A cysteine, flanked by glycine and alanine at the end of a short loop, marked the binding site on the target, a NIF system FeS cluster assembly NifU N-terminal domain-containing protein from unclassified Candidatus Bathyarchaeota.

Target sequence: MYNERVLEHYHNPKNVGEIKNADGVGIYMSGSCGDITKFWIKVDQEKIIDAKYMTQGCAASIACGSALTELIKNKTIDEALKLTKNDLLTVLEGLPEPKVHCSMLADDALKDAIRDYLTRNNLPVPKELVKKHEELMPQIRELEKKGYLLI

Starting minibinder, 94 residues: SKRLLRRVKRAVKEFAREENVKVSILKGGKYVTAPSAFRRLKRFLKRKFGDRVVFAVSPYDPEVAEPDPGEEIPEELASPDNIIVHVIDALDNQ

In silico complex, binder last:
């Protein structure tokens, strides 16, 4: 089912954890499967110099976070905003069709971290990122209240 | 590092014994246990190892669950209702 590229990232994931004093912190939950990813970025001179993630999700979600954190290091905020799920799927050499949404989850969590960074720095924030965050947070708070948020 | 992961494995066995919790040991610093046990396991390991350990979790999946040599996964743990916990050395995580 999973190819060698995905299994390597699953068994030896890169950048798992959080960043103390991060410049941006994001979270996203898949509406279809309930997988959750949190994302931390450290920014210097408009570039992402460090990134870490935590995930509560299938092997593909762990692998996507590992690959995405590597892919965005030393990219500018603008370059990271332009990344797509297809860029991540290319690095992983594909995912099984039922797991393709995991690349969207990782990308959305990263963009939520960028939303947080831009907000903290009084920089223009794409309206769609603000809207996604506001729509998501009631669902996240519900999961926390029920004790289902393990990360 | 292999030394940290050995210490973590010993600590997980201690936790399982003291808390009367079922834990199976997988290769590479991974463990199978119930979601209800994870919060206590995480707290226990954070107390012992601080920021050196970080965690990822996924539902149990037999396709990726590889027992450590001499270990097995009991039937009651081999279920998608349980989780695989990755315990990762933060210094090897880069």
């Amino acid at each position: 089912m999973y190819n060698e590229r995905v299994l390597e990232h699953y068994h030896n994931p890169k950048n798992v954890g959080e960043i103390k004093n991060a410049d941006g912190v994001g979270i996203y939950m898949s509406g279809s499967c309930g997988d959750i990813t949190k994302f931390w970025i450290k920014v210097d001179q408009e570039k992402i110099i460090d990134a870490k993630y935590m995930t509560q999700g299938c092997a593909a979600s762990i692998a996507c976070g590992s690959a995405l954190t590597e892919l965005i290091k030393n990219k500018t905020i603008d370059e990271a905003l332009k990344l797509t799920k297809n860029d991540l799927l290319t690095v992983l050499e594909g995912l099984p069709e039922p797991k393709v949404h995991c690349s969207m989850l990782a990308d959305d969590a990263l963009k939520d971290a960028i939303r947080d960074y831009l907000t903290r720095n009084n920089l223009p924030v794409p309206k769609e990122l603000v809207k996604k965050h506001e729509e998501l947070m009631p669902q996240i708070r519900e999961l926390e209240k029920k004790g289902y948020l393990l990360i | 590092s292999k030394r940290l992961l050995r210490r973590v494995k010993r600590a997980v066995k201690e936790f399982a014994r003291e808390e009367n919790v079922k834990v199976s040991i997988l290769k590479g610093g991974k463990y199978v246990t119930a979601p209800s046990a994870f919060r206590r396991l995480k707290r226990f390991l954070k107390r012992k190892f601080g920021d050196r350990v970080v965690f990822a979790v996924s539902p149990y999946d037999p396709e990726v669950a590889e027992p450590d040599p001499g270990e097995e996964i009991p039937e009651e743990l081999a279920s998608p209702d349980n989780i695989i916990v990755h315990v990762i050395d933060a210094l090897d995580n880069q």

Each variant was made from the running best and compared with it. All structures and outcomes were computed predictions about the interface, not measurements.

## Variant 1: N93L

With N93L, the binder was predicted to hold the target less firmly. N93, in the binder's terminal loop, had hydrogen-bonded to the backbone of target N15 and V16 and rested against both. Leucine kept only the contact with V16. A bulkier, nonpolar side chain was probably a poor match for this stretch of polar backbone.

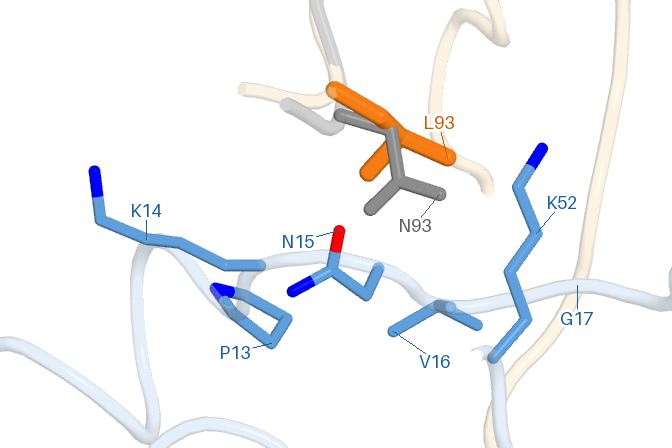
N93L beside target N15 and V16, with the old side chain in gray, the new one in orange and target residues in blue. The close-ups each come from a single predicted structure, whose polar contacts are dashed; the text counts only contacts that most of the models share.

## Variant 2: D61S

When D61S was introduced, the modelled complex was weaker. Binder loop residue D61 had only grazed target Y2, and serine made no lasting contact. So small a change did not readily explain the result.

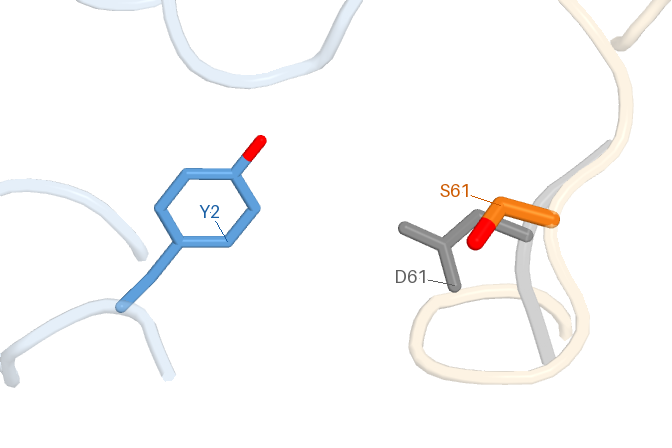
D61S, shown with target Y2.

## Variant 3: N93D

The N93D variant was predicted to be a roughly equivalent binder and was not kept. Aspartate, similar in size to asparagine but lacking its side-chain hydrogen-bond donor, lost the contacts with target N15 and V16. Binder D51 also lost its salt bridge to target K20, while binder K30 gained contact with target Y10. A shift in the binder's placement may have offset the losses.

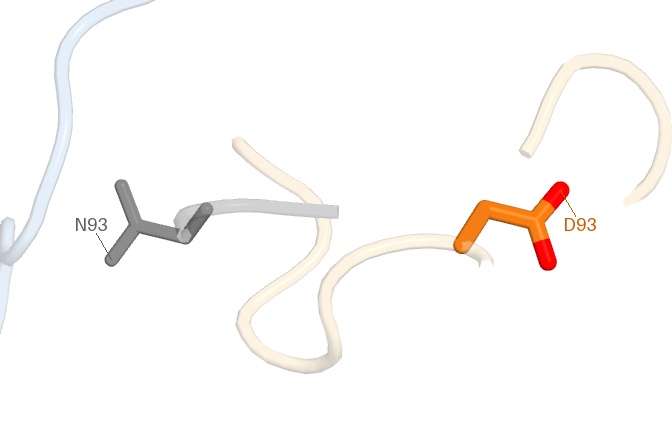
N93D, with the earlier binder superimposed on the new pose.

## Variant 4: A78K

With A78K, the binder was predicted to hold the target more firmly. Neither residue at this loop position touched the target consistently. Binder R39, in the second helix, gained contact with target L150, so the benefit may have been indirect. This variant became the running best.

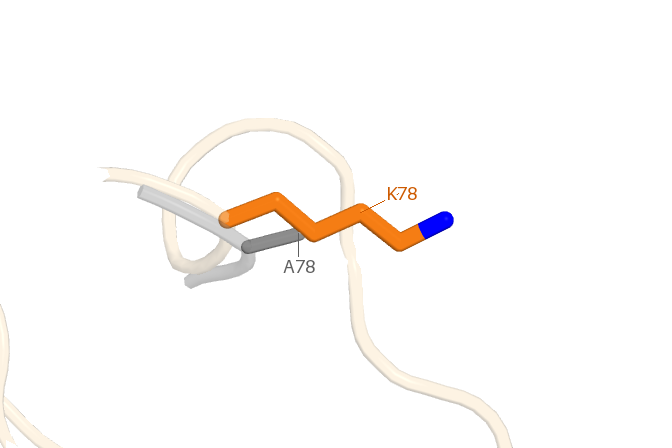
A78K, with no target residue near enough to be shown.

## Variant 5: F55Y and N93Y

When F55Y and N93Y were introduced together, the computed complex was weaker. In the binder's third strand, Y55 brushed target V16 and M54 just as phenylalanine had. Y93 gave up the hydrogen bonds to target N15 and V16 and only skimmed K14 and N15. The contacts pointed toward N93Y, although this variant did not separate the swaps.

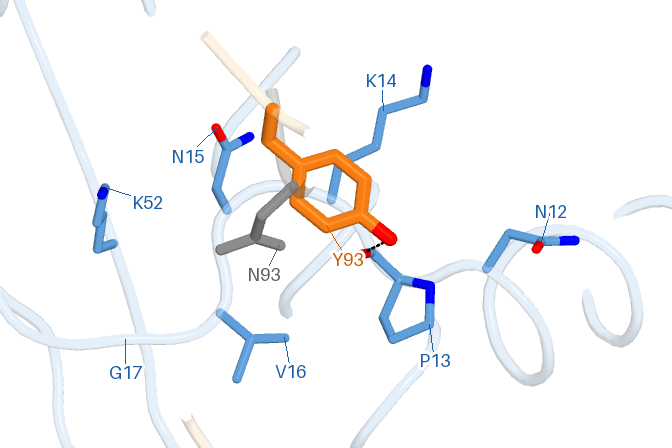
N93Y, shown with target N12 through G17 and K52.

## Variant 6: P59R and Q94N

The variant carrying P59R and Q94N was predicted to be a greatly improved binder. P59, in the third strand, had made only glancing contact with target G57 and C58. Arginine formed a salt bridge with target D35 and lay against G57, making a backbone hydrogen bond to it, though it also approached the like charge of target K99. Unlike proline, arginine has a backbone NH, which may have enabled that bond.

At the binder's terminus, N94 remained peripheral, adding target K73 to faint contacts with K14 and N15. Binder V64 also gained contact with target A59. Position 59 seemed the likelier source of the gain, but neither swap was isolated, and both were carried forward.

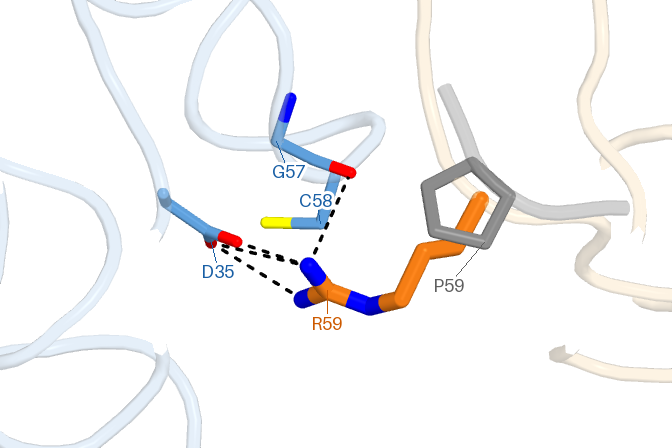
P59R, shown with target D35, G57 and C58.

## Variant 7: I88N

With I88N, the binder was expected to hold the target less firmly. I88, in the fourth strand, had packed against target V16, whereas asparagine scarcely reached P13 and V16. Binder N93 also lost its hydrogen bonds to target N15 and its packing with V16, although binder H86 gained contact with target I62. The hydrophobic isoleucine may have helped seat the binder's terminal loop.

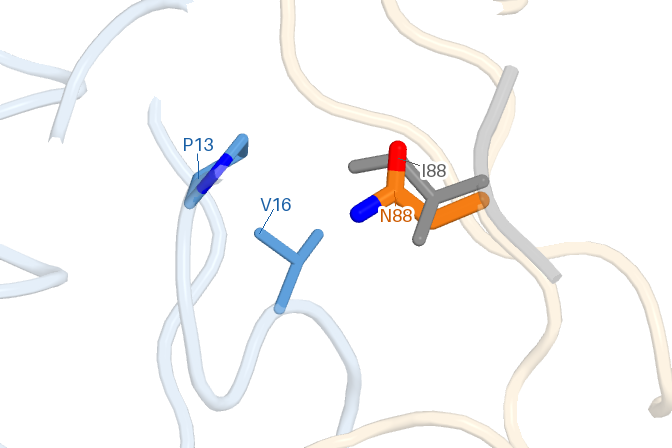
I88N, shown with target P13 and V16.

## Variant 8: K30I

When K30I was introduced, the predicted complex was much weaker. K30, in the binder's second strand, had lain along target Y10 and H11 and hydrogen-bonded to H11. Isoleucine retained only a faint contact with H11. This target helix appeared to favor the reach and polar tip of lysine, both of which isoleucine lacks.

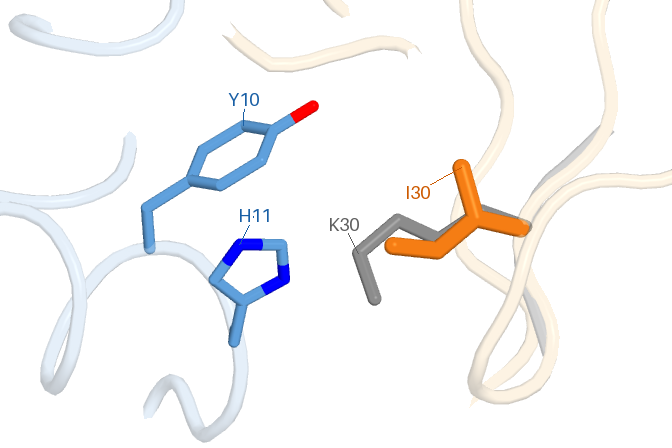
K30I, shown with target Y10 and H11.

## Variant 9: I88F

The I88F variant was predicted to be an impaired binder. Phenylalanine covered target P13 as well as V16, binder H86 reached target I62, and binder N94 hydrogen-bonded to target K52. However, the hydrogen bonds from binder K30 to target H11 and from binder H86 to the target Y10 backbone disappeared, as did binder E63's packing with target M1. The larger ring may have nudged the rest of the interface out of position.

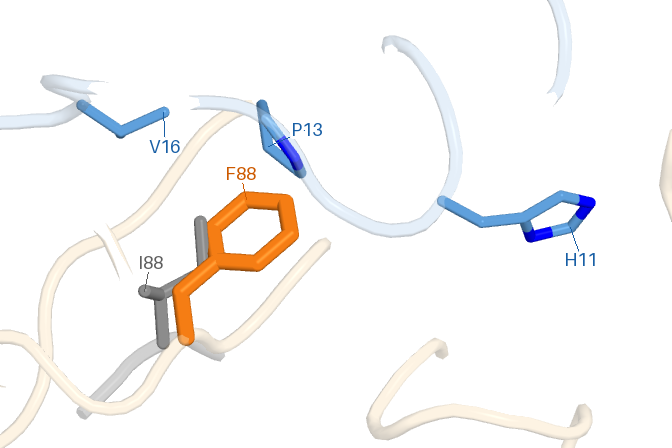
I88F, shown with target H11, P13 and V16.

## Variant 10: R59E

With R59E, the binder was predicted to hold the target about as firmly. Glutamate preserved the backbone hydrogen bond to target G57, packed against C58 instead of G57, and exchanged the salt bridge with target D35 for one with K99. Having both an acid and a base within reach probably let this position accept either charge. The running best retained arginine.

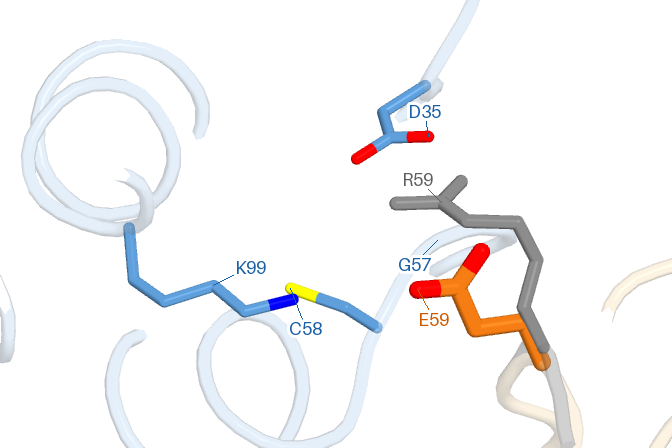
R59E, shown with target D35, G57, C58 and K99.

## Variant 11: D61T

When D61T was introduced, the modelled complex was weaker. Threonine lost the light contact with target Y2, and binder E63 no longer rested against target M1. Together with D61S, this suggested that aspartate helped position the binder loop facing the target's N-terminus.

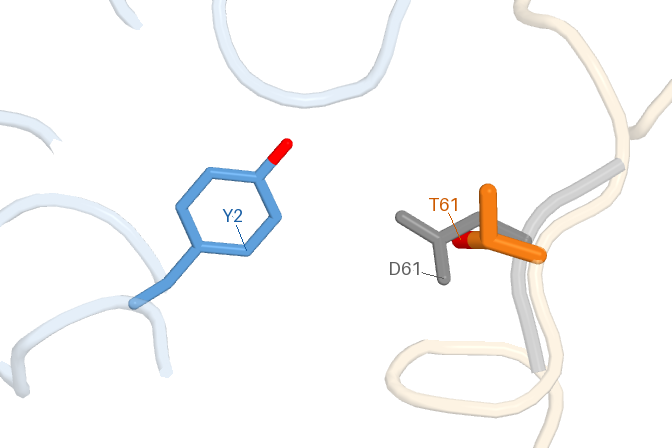
D61T, shown with target Y2.

## Variant 12: E63S

The E63S variant was computed to be a poorer binder. Loop residue E63 had lain against target M1 and Y2 and hydrogen-bonded to the Y2 backbone, while serine merely brushed Y2. Binder K30 and H86 lost their hydrogen bonds to target H11 and Y10, respectively, and H86 traded contact with target P13 for I62. Serine was probably too short to anchor this end of the interface.

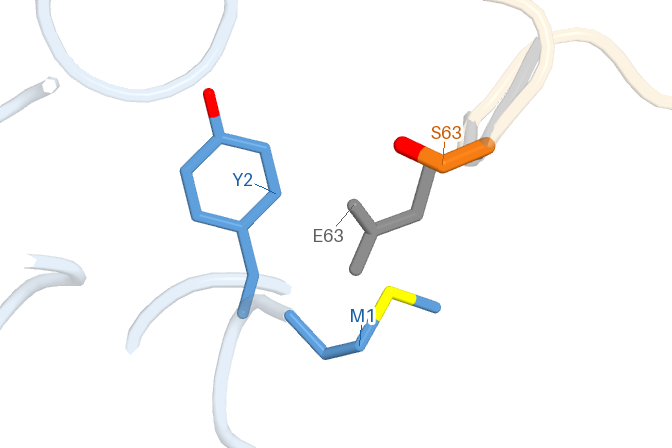
E63S, shown with target M1 and Y2.

## Variant 13: F55Y and R59E

With F55Y and R59E, the binder's predicted hold on the target was about the same. Y55 stayed in marginal contact with target V16 and M54. E59 again paired with target K99 in place of D35 and kept the backbone bond to G57, while binder K30 lost its packing with target H11. Since R59E alone had also made little difference, the added hydroxyl at position 55 appeared to be tolerated. Neither swap was kept.

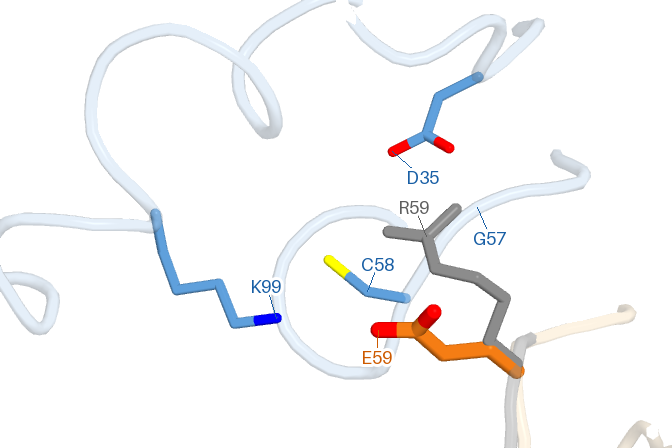
R59E in the double variant, shown with target D35, G57, C58 and K99.

## Variant 14: T33I

When T33I was introduced, the predicted complex was tighter. Position 33, in the binder's second strand, had no consistent target contact before or after. Elsewhere, binder R59 gained packing with target C58, and binder D92 and N94 gained backbone hydrogen bonds to target K14. Isoleucine may have altered packing within the binder, but the contacts did not establish a mechanism. This variant became the running best.

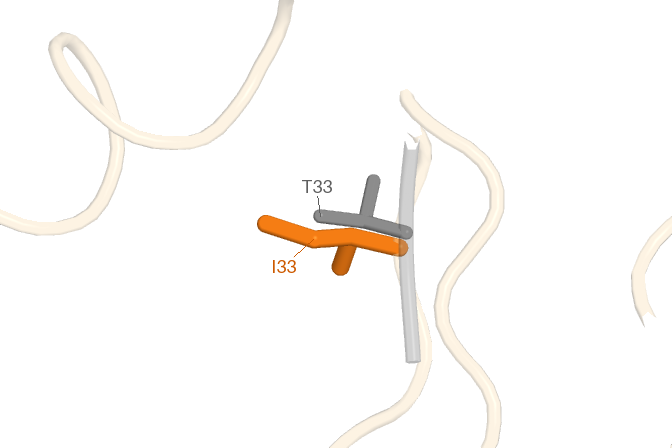
T33I, with no target residue near enough to be shown.

## Variant 15: N93Y

The N93Y variant was predicted to be an impaired binder. Tyrosine settled against target N12 and abandoned N15 and V16. Binder R59 lost its packing with target G57 and C58, and binder I83 with target L150, although R59 added a hydrogen bond to the G57 backbone and binder A56 met target I62. The ring was probably too large for asparagine's place, consistent with variant 5.

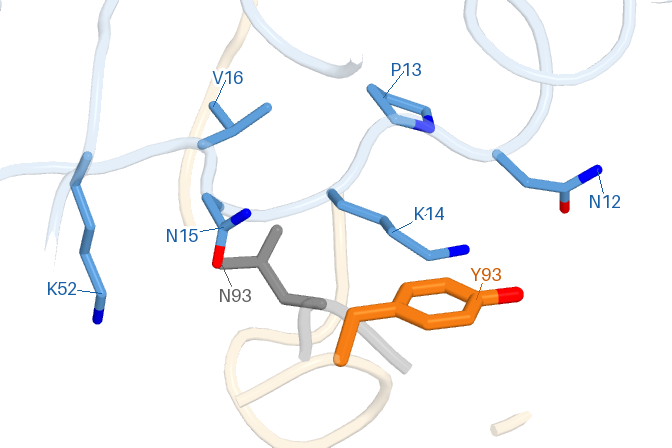
N93Y, shown with target N12 through V16 and K52.

## Variant 16: R39Q and D61F

With R39Q and D61F, the binder was predicted to hold the target far less firmly. The hydrogen bond from binder position 39 moved from the backbone of target L149 to that of L150. F61 left target Y2 and only grazed C58 and K99. Binder E63 lost its packing with target M1 and its bond to Y2, and binder R59 parted from target C58. These losses fitted a supporting role for D61, but the cost could not be divided between the swaps.

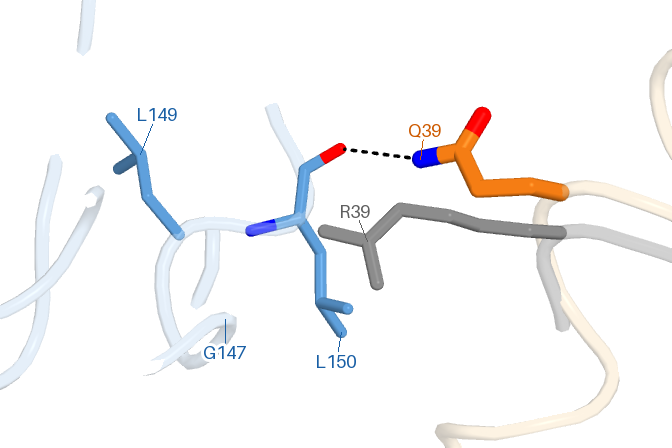
R39Q, shown with target G147, L149 and L150.

## Variant 17: R59S and I88V

When R59S and I88V were introduced, the computed complex was much weaker. S59 kept the backbone bond to target G57 but lost the salt bridge to D35 and the packing with G57 and C58. V88 lost target V16 and hardly reached P13. Binder K30, S58 and I83 also lost packing contacts, while R39, V54 and A56 gained others. Either shortened side chain, or both, could have been responsible.

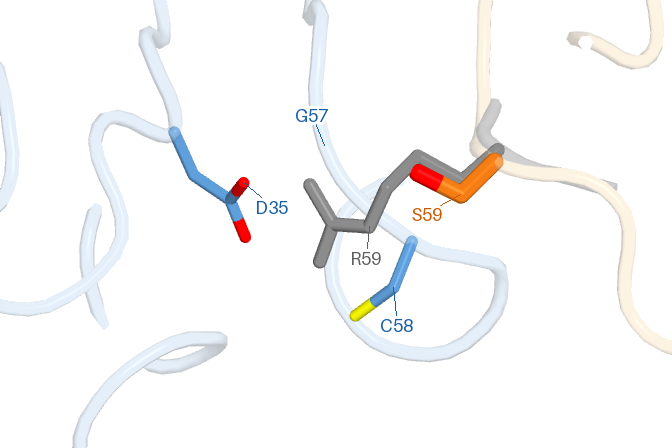
R59S, shown with target D35, G57 and C58.

## Variant 18: N93H

The N93H variant was predicted to be a severely impaired binder. Histidine lost the hydrogen bonds to target N15 and V16 and only skimmed N15. Binder D92 lost its bond to target K14, and binder R59 and I83 came away from target C58 and L150. New contacts from the binder's third strand to target G17, T55 and I62 evidently did not compensate. Even a polar ring seemed to fit this position poorly.

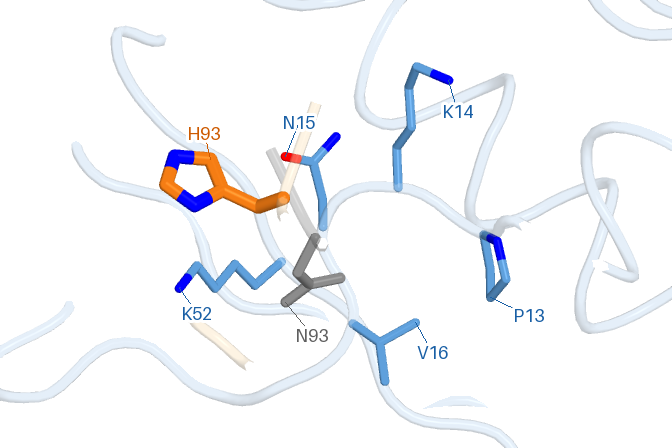
N93H, shown with target P13 through V16 and K52.

## Final design

The best design was variant 14, which carried T33I, P59R, A78K and Q94N. It was predicted to bind far better than the starting design, and its interface was modelled with confidence.

Final sequence: SKRLLRRVKRAVKEFAREENVKVSILKGGKYVIAPSAFRRLKRFLKRKFGDRVVFAVSRYDPEVAEPDPGEEIPEELKSPDNIIVHVIDALDNN

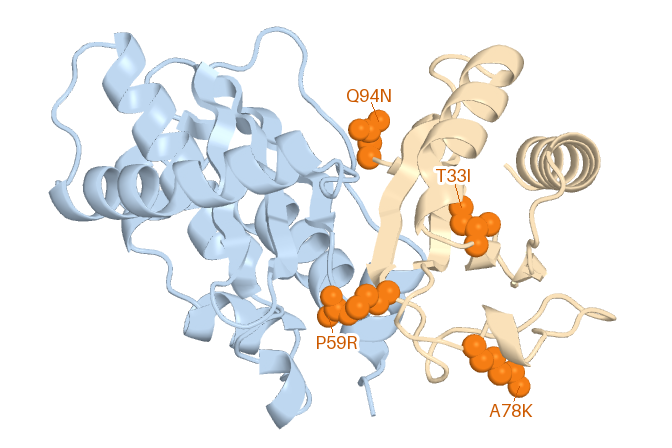
The final complex, with the target in pale blue, the binder in pale orange and side chains that differ from the start as orange spheres.

## What the predictions favored

Beside target G57 and C58, the predictions favored a long, charged residue at binder position 59 that could also form a backbone hydrogen bond. Arginine paired with target D35 and glutamate with target K99, to similar effect. Designs with proline or serine there fared much worse, though each comparison involved a second swap.

Along the target's N-terminal region, they favored long polar side chains: binder K30 against target Y10 and H11, and binder E63 against target M1 and Y2, apparently supported by binder D61. Shortening K30 or E63, or replacing D61, was unfavorable in every case tried.

Around target N15 and V16, size appeared to matter as much as polarity. Binder position 88 did best with a medium-sized hydrophobic side chain, isoleucine, and worse with a polar or aromatic one. Position 93 favored asparagine and tolerated the similarly sized aspartate, whereas leucine, tyrosine and histidine were swaps to avoid.

Binder V64 and H86 covered target Y10, and binder F38 and I83 covered target L150, but these positions were not varied. The predictions also favored I33 and K78, which improved the modelled interface without any lasting contact of their own.